Designing a nanobody against Kluyveromyces KLLA0F10857p

How does a binder grip a surface where greasy side chains lie among positive charges? This site on KLLA0F10857p, from Kluyveromyces, mixes valine and leucine with lysines and an arginine, mostly on strands and loops. Covering nonpolar atoms is generally favorable, but taking water away from a charge is costly.

The target sequence is: MSAKAAGKVENGVIKHTKESEADKRKNAGHSYRRKRGRRSKAEKSVPAEKATSLEITAKSSHNENAEKKFKLRNALKLQRKAEIDQLCHLAGSDIVMLRKGQYVTTYSLTFITTDQDQNQKKVKCVFNIPVDYPQSAIKLSKPKDCSSDDPLSRIVNNFNYKSKALLKDKQPLVIQLNYLVTNWNSLQSPEYINRDTVQKNLMSKLSD

The starting nanobody, of 112 residues, is: EVQLVESGGGLVQAGGSLRLSCVASGITYDDNPLAWYRQPPGNERDWVATILDDYTLYADSVKGRFTVSRDNAKNTLYLQMNSLEPEDTATYYCWDKKSKIWGQGTLVTVSS

Structure prediction before any mutation:
């Protein structure tokens, strides 16, 4: 019997001649795409899959809340992966993963800036993407032995302040790192936060 | 051609210190991540520390106890290991990310 189902799984057709296939017809189809969808494959078994199946069959409205949280978490993981993939694609060899850790993934990024004297300088920074990004913001790291008076220390502090706002505005990683690159000089300023606050207040008034 | 040779391993009591060296030839230190890994007996290699220019990164299990550094004039990567514990027992390897070359390893044994 099931040999028929299993062994003959050649795919789902039934010939009953009465042709059943009649019934069948429909088997060949594939009409259930959705079903299959890859997502639906996630319902295989295993205790977890089995538990998921049992949850589906036993559900009511409180289970809907649990499923919403699971779907949100998966969507956020997919968003994180997509944004990192986009960043790595656009940056090419200028971005290098240094470590995939338990709480963050760490990268270096190399780019060119123009200083106040119009000289081009090649710079490198190291930044961390939390594993729960986009729930937590990315952060720059300071080099070892970086003094608090070093312009790089100010850039790190000011960008780490700004990255929270960029994330709240739902800016993707590429845009957040482009902000770092294009504002490298202004991020060195001890007055950065004050200027950013004034500009944010002005923009809020204009959009009202 | 890239060659990496580790040294400095040995037997040490728990709480003790060791300094490992990795002499490297044929590598460029600028813009080149260099790392220490370790392989405990019967287990896979675990990441310990990475140095890239003036940045250092550490596994959580060694933060505060281990320090990675380098001396470009001597072409040498160092791992200073303090407050050693028996679970630090492993063969320690240096690794050059650009060439993907490993050293031969140096054994560290920490006895209780």
């Amino acid at each position: 019997m099931s040999a028929k189902a299993a062994g003959k799984v050649e795919n789902g057709v039934i010939k009953h001649t009465k042709e059943s296939e009649a019934d069948k017809r429909k088997n060949a189809g594939h009409s259930y795409r959705r079903k299959r969808g890859r997502r639906s494959k996630a319902e295989k078994s295993v205790p977890a899959e089995k538990a998921t199946s049992l949850e589906i069959t036993a559900k009511s409205s409180h289970n809907e809340n649990a499923e919403k949280k699971f779907k949100l978490r998966n969507a956020l993981k997919l968003q994180r992966k997509a944004e990192i993939d986009q960043l790595c694609h656009l940056a090419g060899s200028d971005i290098v993963m240094l470590r995939k850790g338990q709480y963050v993934t760490t990268y270096s990024l190399t780019f060119i800036t123009t200083d106040q004297d119009q000289n081009q300088k090649k710079v490198k920074c190291v930044f961390n993407i939390p594993v729960d990004y986009p729930q937590s913001a990315i952060k720059l790291s300071k080099p070892k032995d970086c003094s608090s008076d070093d312009p790089l220390s100010r850039i790190v502090n000011n960008f780490n302040y700004k990255s929270k706002a960029l994330l709240k505005d739902k800016q993707p990683l590429v845009i957040q790192l482009n902000y770092l690159v294009t504002n490298w000089n202004s991020l060195q300023s001890p007055e950065y936060i004050n200027r950013d606050t004034v500009q944010k207040n002005l923009m809020s008034k204009l959009s009202d | 051609e890239v060659q990496l040779v580790e040294s400095g391993g040995g037997l040490v009591q728990a709480g003790g210190s060791l300094r490992l060296s990795c002499v490297a030839s044929g590598i460029t230190y600028d813009d080149n991540p260099l790392a220490w890994y370790r392989q405990p007996p019967g287990n896979e290699r675990d990441w310990v520390a990475t140095i890239l220019d003036d940045y250092t990164l550490y596994a959580d299990s060694v933060k505060g106890r281990f320090t990675v550094s380098r001396d470009n004039a001597k072409n040498t990567l160092y791992l200073q290991m303090n407050s050693l514990e028996p679970e630090d027992t492993a063969t320690y390897y240096c690794w050059d990310k650009k060439s993907k070359i490993w050293g031969q390893g140096t054994l560290v044994t920490v006895s209780s």

Numbering runs sequentially along each chain, not by an antibody scheme. Every structure here is modeled, and every verdict on binding is a prediction from the modeled interface, not a measurement.

Of the binder's three binding loops, CDR1 initially meets target Leu98, Lys122 and Lys124, CDR2 spans the strands and the loop from Ser141 to Lys144, and CDR3 touches target Val96. Each step mutates the current lead, the best design so far.

1. Changing aspartate 31 to isoleucine in CDR1 weakens predicted binding. The aspartate forms salt bridges with target Lys122 and Lys124, while the variant cannot be placed reliably. A hydrocarbon cannot pair with either charge, which probably explains the loss. The starting design remains the current lead.

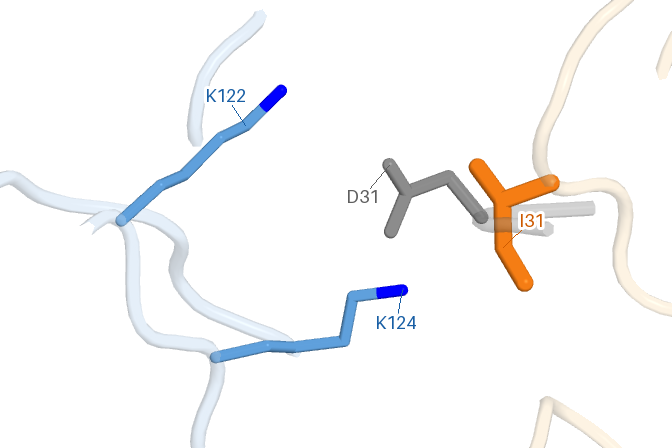
Aspartate 31 to isoleucine is overlaid on the earlier pose, with the old side chain gray, the new one orange, and target Lys122 and Lys124 blue. These views use one predicted model apiece and draw its polar contacts as dashes; the text follows the consensus of the predictions, so the two can differ.

2. With aspartate 30 to glutamate in CDR1, plus leucine 52 to phenylalanine and threonine 56 to glutamate in CDR2, predicted binding is stronger. Position 30, previously without a steady partner, gains a backbone hydrogen bond to target Lys124. Position 52 keeps target Lys124 and trades Leu98 for Ser108 and Val126. Glu56 packs and forms a salt bridge with target Lys144, which threonine only grazes. The pose shifts, bringing binder Pro33 onto target Val96 and binder Lys97 onto target Leu98. A broader ring and a new charge pair plausibly help, but no mutation is isolated. All three carry forward.

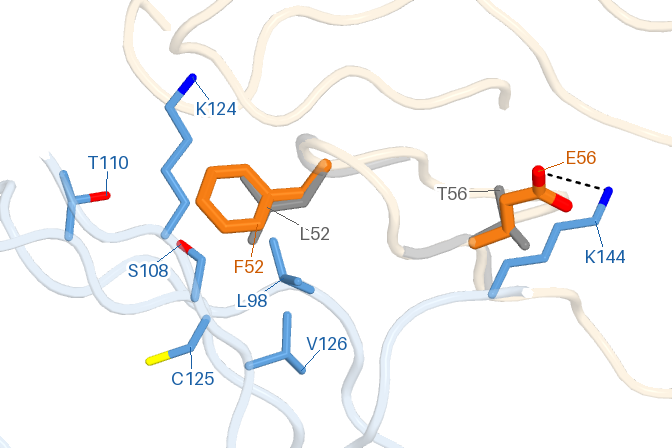
Leucine 52 to phenylalanine and threonine 56 to glutamate appear in the new pose near target Ser108, Lys124, Val126 and Lys144.

3. Mutating proline 33 to arginine in CDR1 makes predicted binding much weaker. Proline rests against target Val96 and Leu98, whereas arginine yields no dependable pose. A long, charged side chain likely suits this nonpolar patch poorly, and the loop may miss proline's rigidity. Proline stays.

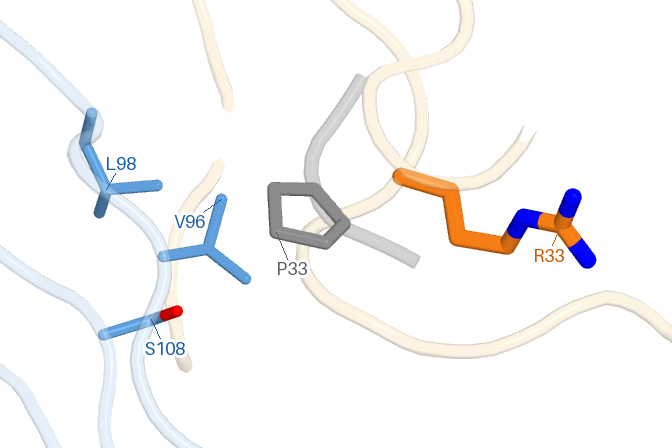
Proline 33 to arginine is overlaid on the earlier pose beside target Val96, Leu98 and Ser108.

4. The CDR2 pair tyrosine 55 to phenylalanine and tyrosine 58 to glycine is predicted to bind far worse. Phe55 keeps tyrosine's contacts with target Cys125, Val126 and Ser141 through Pro143, and adds Lys124. Gly58 loses a faint touch on target Arg99. As the pose shifts, binder Pro33 leaves target Val96, and binder Glu30 and Phe52 rearrange their contacts. Glycine may loosen the backbone, though the two effects cannot be separated. Neither mutation is kept.

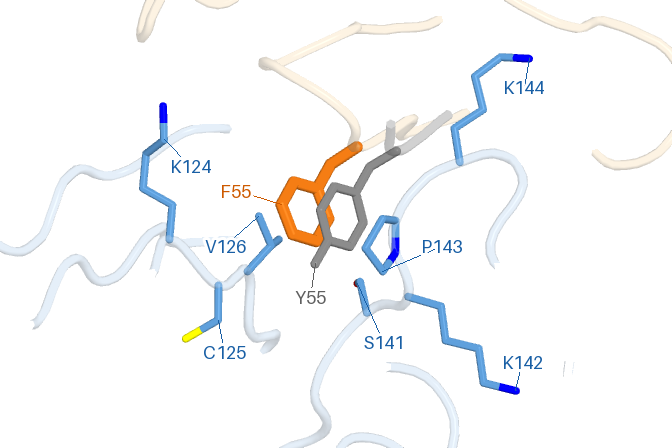
Tyrosine 55 to phenylalanine is shown among target Lys124 to Val126 and Ser141 to Lys144.

5. Combining phenylalanine 52 to tryptophan, tyrosine 55 to phenylalanine and tyrosine 58 to aspartate gives weaker predicted binding. Trp52 adds target Leu98 and Cys125, Phe55 retains its neighbors, and Asp58 finds no steady partner. However, the binder shifts, losing Glu30's hydrogen bond and the contacts that its Pro33 and Lys97 gain in step 2. Extra packing in one place may cost fit elsewhere. The current lead stands.

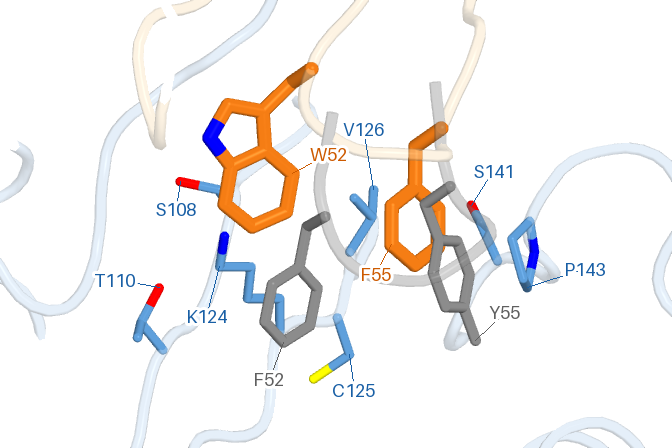
Tyrosine 55 to phenylalanine and phenylalanine 52 to tryptophan appear with target Ser108, Lys124, Val126 and Pro143.

6. In CDR3, lysine 97 to glycine is predicted to bind worse. Lysine lies against target Val96 and Leu98, presumably through its hydrocarbon stem. Glycine makes no lasting contact, and the binder adopts a different pose. Lost packing or added flexibility could be responsible, and the mutation is dropped.

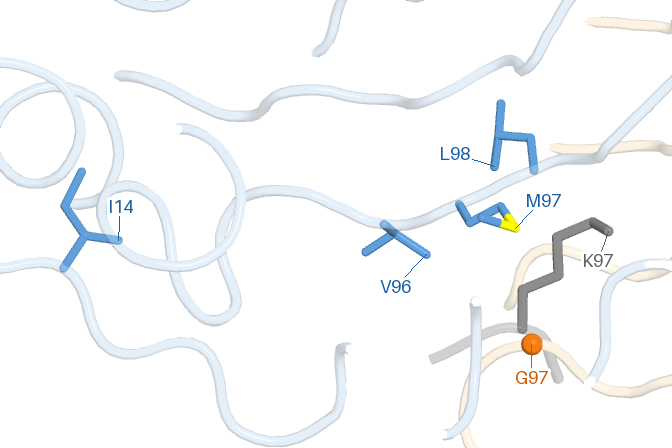
Lysine 97 to glycine is shown with target Val96, Met97 and Leu98.

7. Tyrosine 29 to valine in CDR1, together with tyrosine 55 to tryptophan, strengthens predicted binding. Position 29 has no stable target contact before or after. In a shifted pose, Trp55 keeps tyrosine's partners, reaches target Lys124 and Leu152, and hydrogen bonds to the backbone of target Ser141. Its larger ring and NH donor offer a likely explanation, although Val29 could contribute indirectly. Both join the current lead.

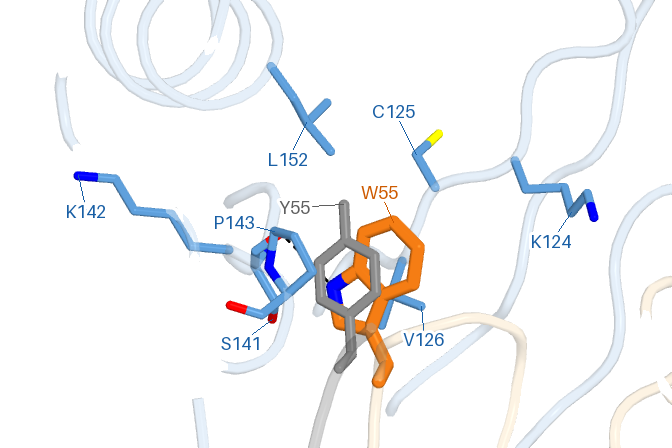
Tyrosine 55 to tryptophan is shown among target Lys124 to Val126, Ser141 to Pro143, and Leu152.

8. After lysine 97 to glutamate, the design is predicted to bind better. In the current lead, lysine contacts target Val96 and Leu98 and hydrogen bonds to the latter's backbone. Glutamate, in a shifted pose, only brushes target Val96, Met97 and Leu98, so the contacts do not explain the gain. Perhaps a negative charge suits this lysine-rich target while avoiding glycine's flexibility. Glu97 is kept.

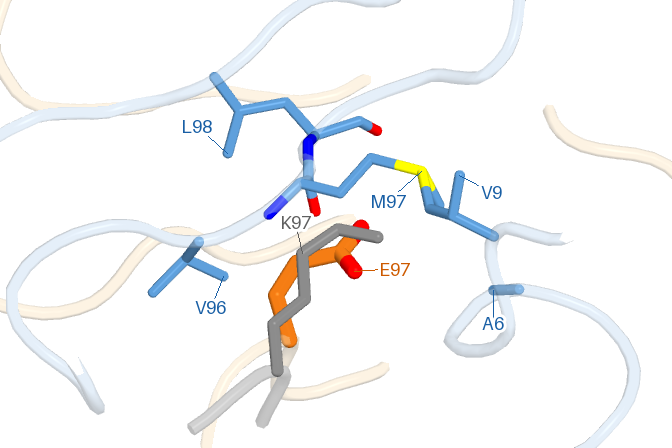
Lysine 97 to glutamate appears beside target Val96, Met97 and Leu98.

9. Changing tryptophan 55 to isoleucine leaves predicted binding far weaker. The binder sits differently, with Ile55 against target Leu98, Lys124 and Val126. Gone are its hydrogen bond and its contacts with target Cys125, Ser141 through Pro143, and Leu152. A short, branched side chain apparently cannot span what the flat ring does. Tryptophan stays.

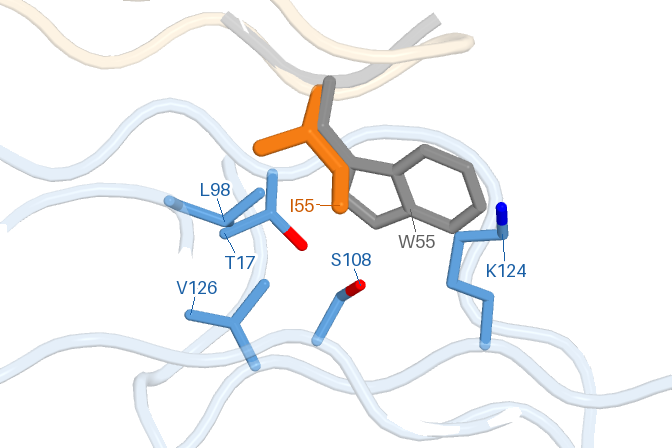
Tryptophan 55 to isoleucine appears in the new pose near target Leu98, Lys124 and Val126.

10. A variant with proline 33 to aspartate, aspartate 54 to asparagine in CDR2 and lysine 100 to leucine in CDR3 is predicted to bind much worse. No trustworthy pose emerges. In the current lead, Pro33 covers target Val96 and Leu98, Asp54 shares a backbone-to-backbone hydrogen bond with target Lys144, and Lys100 has no steady partner. Charge at position 33 is a suspect, echoing step 3, but is not isolated. All three are discarded.

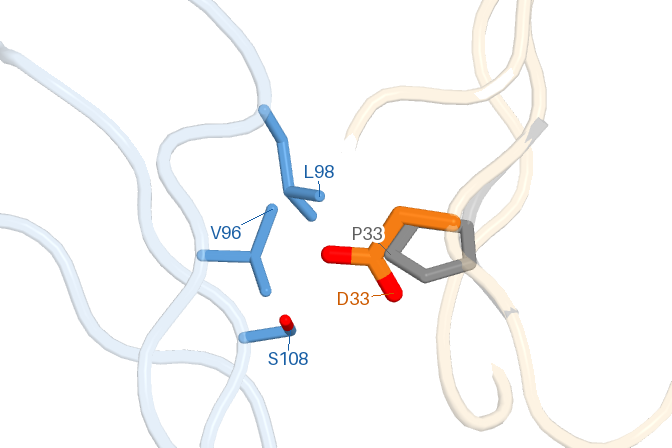
Proline 33 to aspartate is overlaid on the earlier pose beside target Val96, Leu98 and Ser108.

11. Pairing proline 33 to leucine with glutamate 97 to methionine sharply weakens predicted binding. Both original residues face target Val96 and Leu98, the glutamate only lightly, and the variant has no convincing placement. Since both replacements are nonpolar, greasiness alone seems insufficient here. Proline's shape, glutamate's charge or both may matter, and both residues remain.

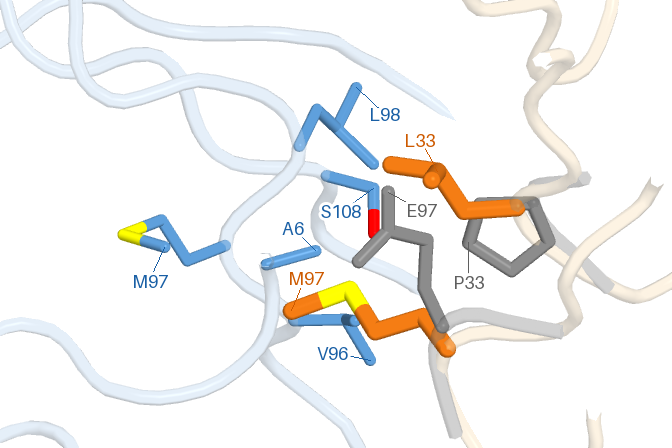
Glutamate 97 to methionine and proline 33 to leucine are overlaid on the earlier pose near target Val96, Met97 and Leu98.

12. With aspartate 31 to arginine, aspartate 53 to phenylalanine in CDR2 and tryptophan 55 to tyrosine, predicted binding is far weaker. The pose becomes uncertain. Arginine puts a positive charge where aspartate pairs with target Lys122 and Lys124, so repulsion is plausible. Yet binder Asp53 also leans on target Lys124, and tyrosine gives up tryptophan's reach, so blame cannot be assigned. None carries forward.

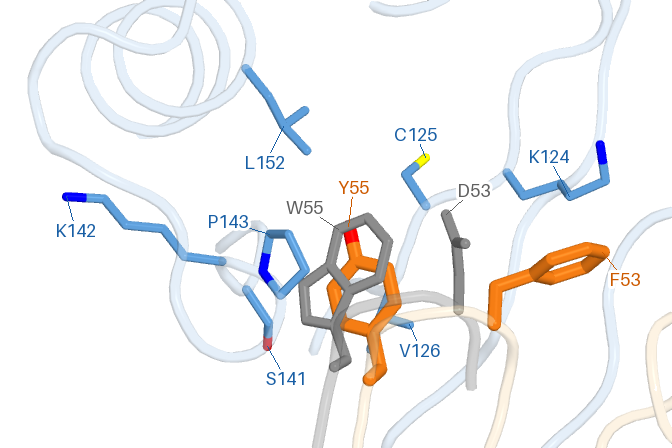
Tryptophan 55 to tyrosine and aspartate 53 to phenylalanine appear with target Lys124, Val126, Pro143 and Leu152.

13. The single mutation tryptophan 55 to lysine is predicted to bind much worse. Tryptophan's broad contact with the target's strand, loop and helical Leu152 gives way to no reliable pose. A thin, flexible cation probably fills this space badly, especially near target Lys124 and Lys142. The current lead holds.

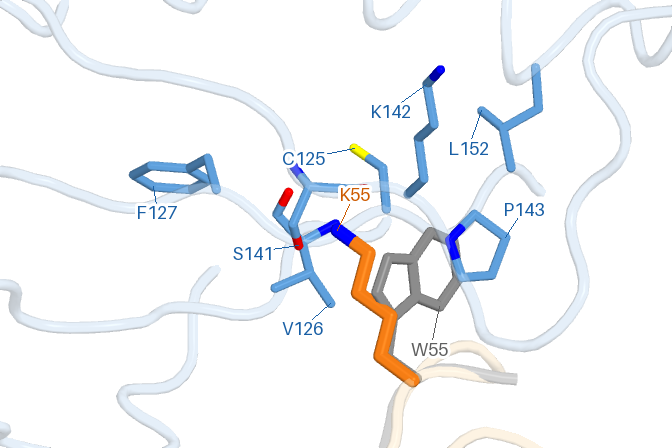
Tryptophan 55 to lysine is overlaid on the earlier pose among target Val126, Ser141 to Pro143, and Leu152.

14. Mutating glutamate 56 to leucine leaves predicted binding essentially unchanged. The pose shifts and the salt bridge to target Lys144 disappears, but leucine still lies against that lysine. The charge pair may be worth little, or nonpolar contact may compensate. The current lead keeps Glu56.

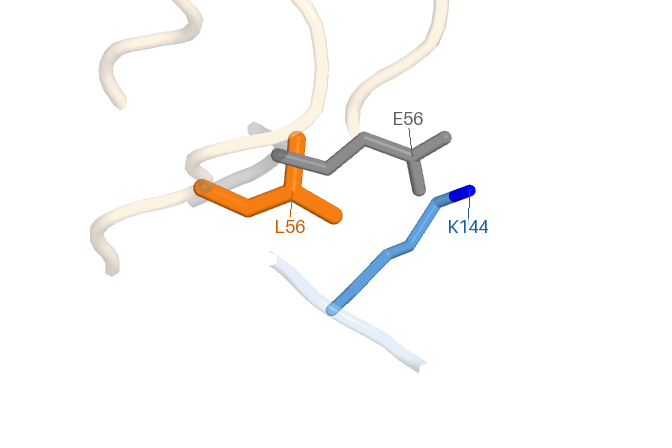
Glutamate 56 to leucine is shown beside target Lys144.

15. Aspartate 31 to tyrosine, with threonine 50 to serine and leucine 57 to isoleucine in CDR2, greatly weakens predicted binding. The variant cannot be positioned with confidence. Beforehand, binder Asp31 bridges target Lys122 and Lys124, binder Thr50 meets target Leu98, and binder Leu57 meets target Leu98 and Thr106. Harm from losing the acid would fit step 1, though the subtler mutations may also disturb packing. All are set aside.

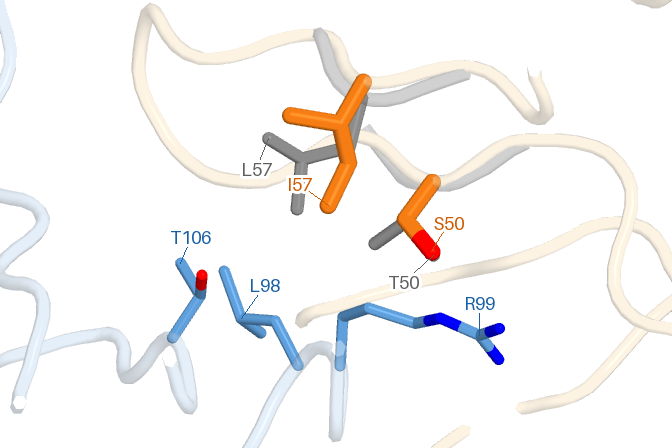
Leucine 57 to isoleucine and threonine 50 to serine are overlaid on the earlier pose near target Leu98, Arg99 and Thr106.

16. A design carrying aspartate 54 to phenylalanine and tryptophan 55 to glutamine is predicted to bind far worse. The original pair holds the target loop through hydrogen bonds to the backbones of Lys144 and Ser141, while the new pair gives no credible pose. Losing the ring is a likely cause, given steps 9 and 13, but Phe54 may add to it. Neither is adopted.

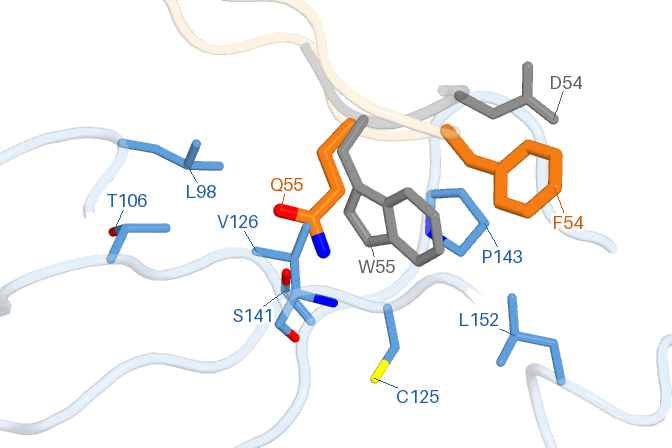
Tryptophan 55 to glutamine and aspartate 54 to phenylalanine are overlaid on the earlier pose near target Val126, Ser141, Pro143 and Leu152.

The best design overall comes from step 8 and is predicted to bind far better than the start, with a confidently modeled interface. Its new residues are Val29, Glu30, Phe52, Trp55, Glu56 and Glu97.

Its sequence is: EVQLVESGGGLVQAGGSLRLSCVASGITVEDNPLAWYRQPPGNERDWVATIFDDWELYADSVKGRFTVSRDNAKNTLYLQMNSLEPEDTATYYCWDEKSKIWGQGTLVTVSS

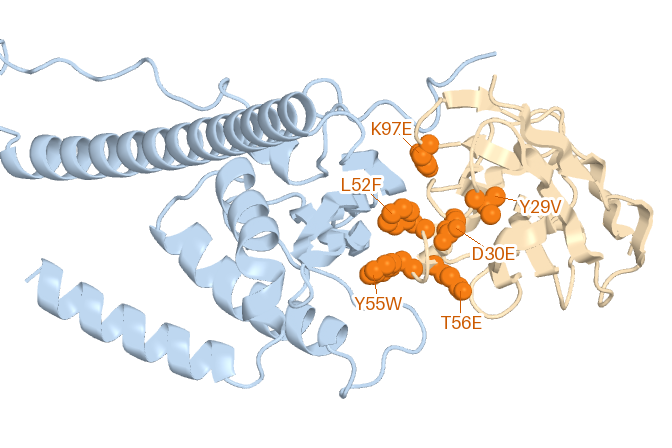
The whole final complex shows the target in pale blue and the binder in pale orange, with side chains that differ from the start as orange spheres.

The predictions favor a binder that combines shaped packing with well-placed acids. They favor tryptophan at binder position 55, spanning target Val126, Pro143 and Leu152 and bonding to the Ser141 backbone. They also favor aspartate at 31 for target Lys122 and Lys124, and proline at 33 against target Val96 and Leu98. Glutamate is preferred at 97, despite little direct contact.

Binder Glu30, Thr50, Phe52, Asp53, Asp54 and Leu57 support the modeled interface, though none is tested alone, and position 56 accepts either glutamate or leucine against target Lys144. The predictions argue against smaller side chains at 55, removing the acid at 31, replacing the proline at 33, and putting glycine at 97. Binder Tyr58 is also safer left alone, although that evidence comes only from combined mutations.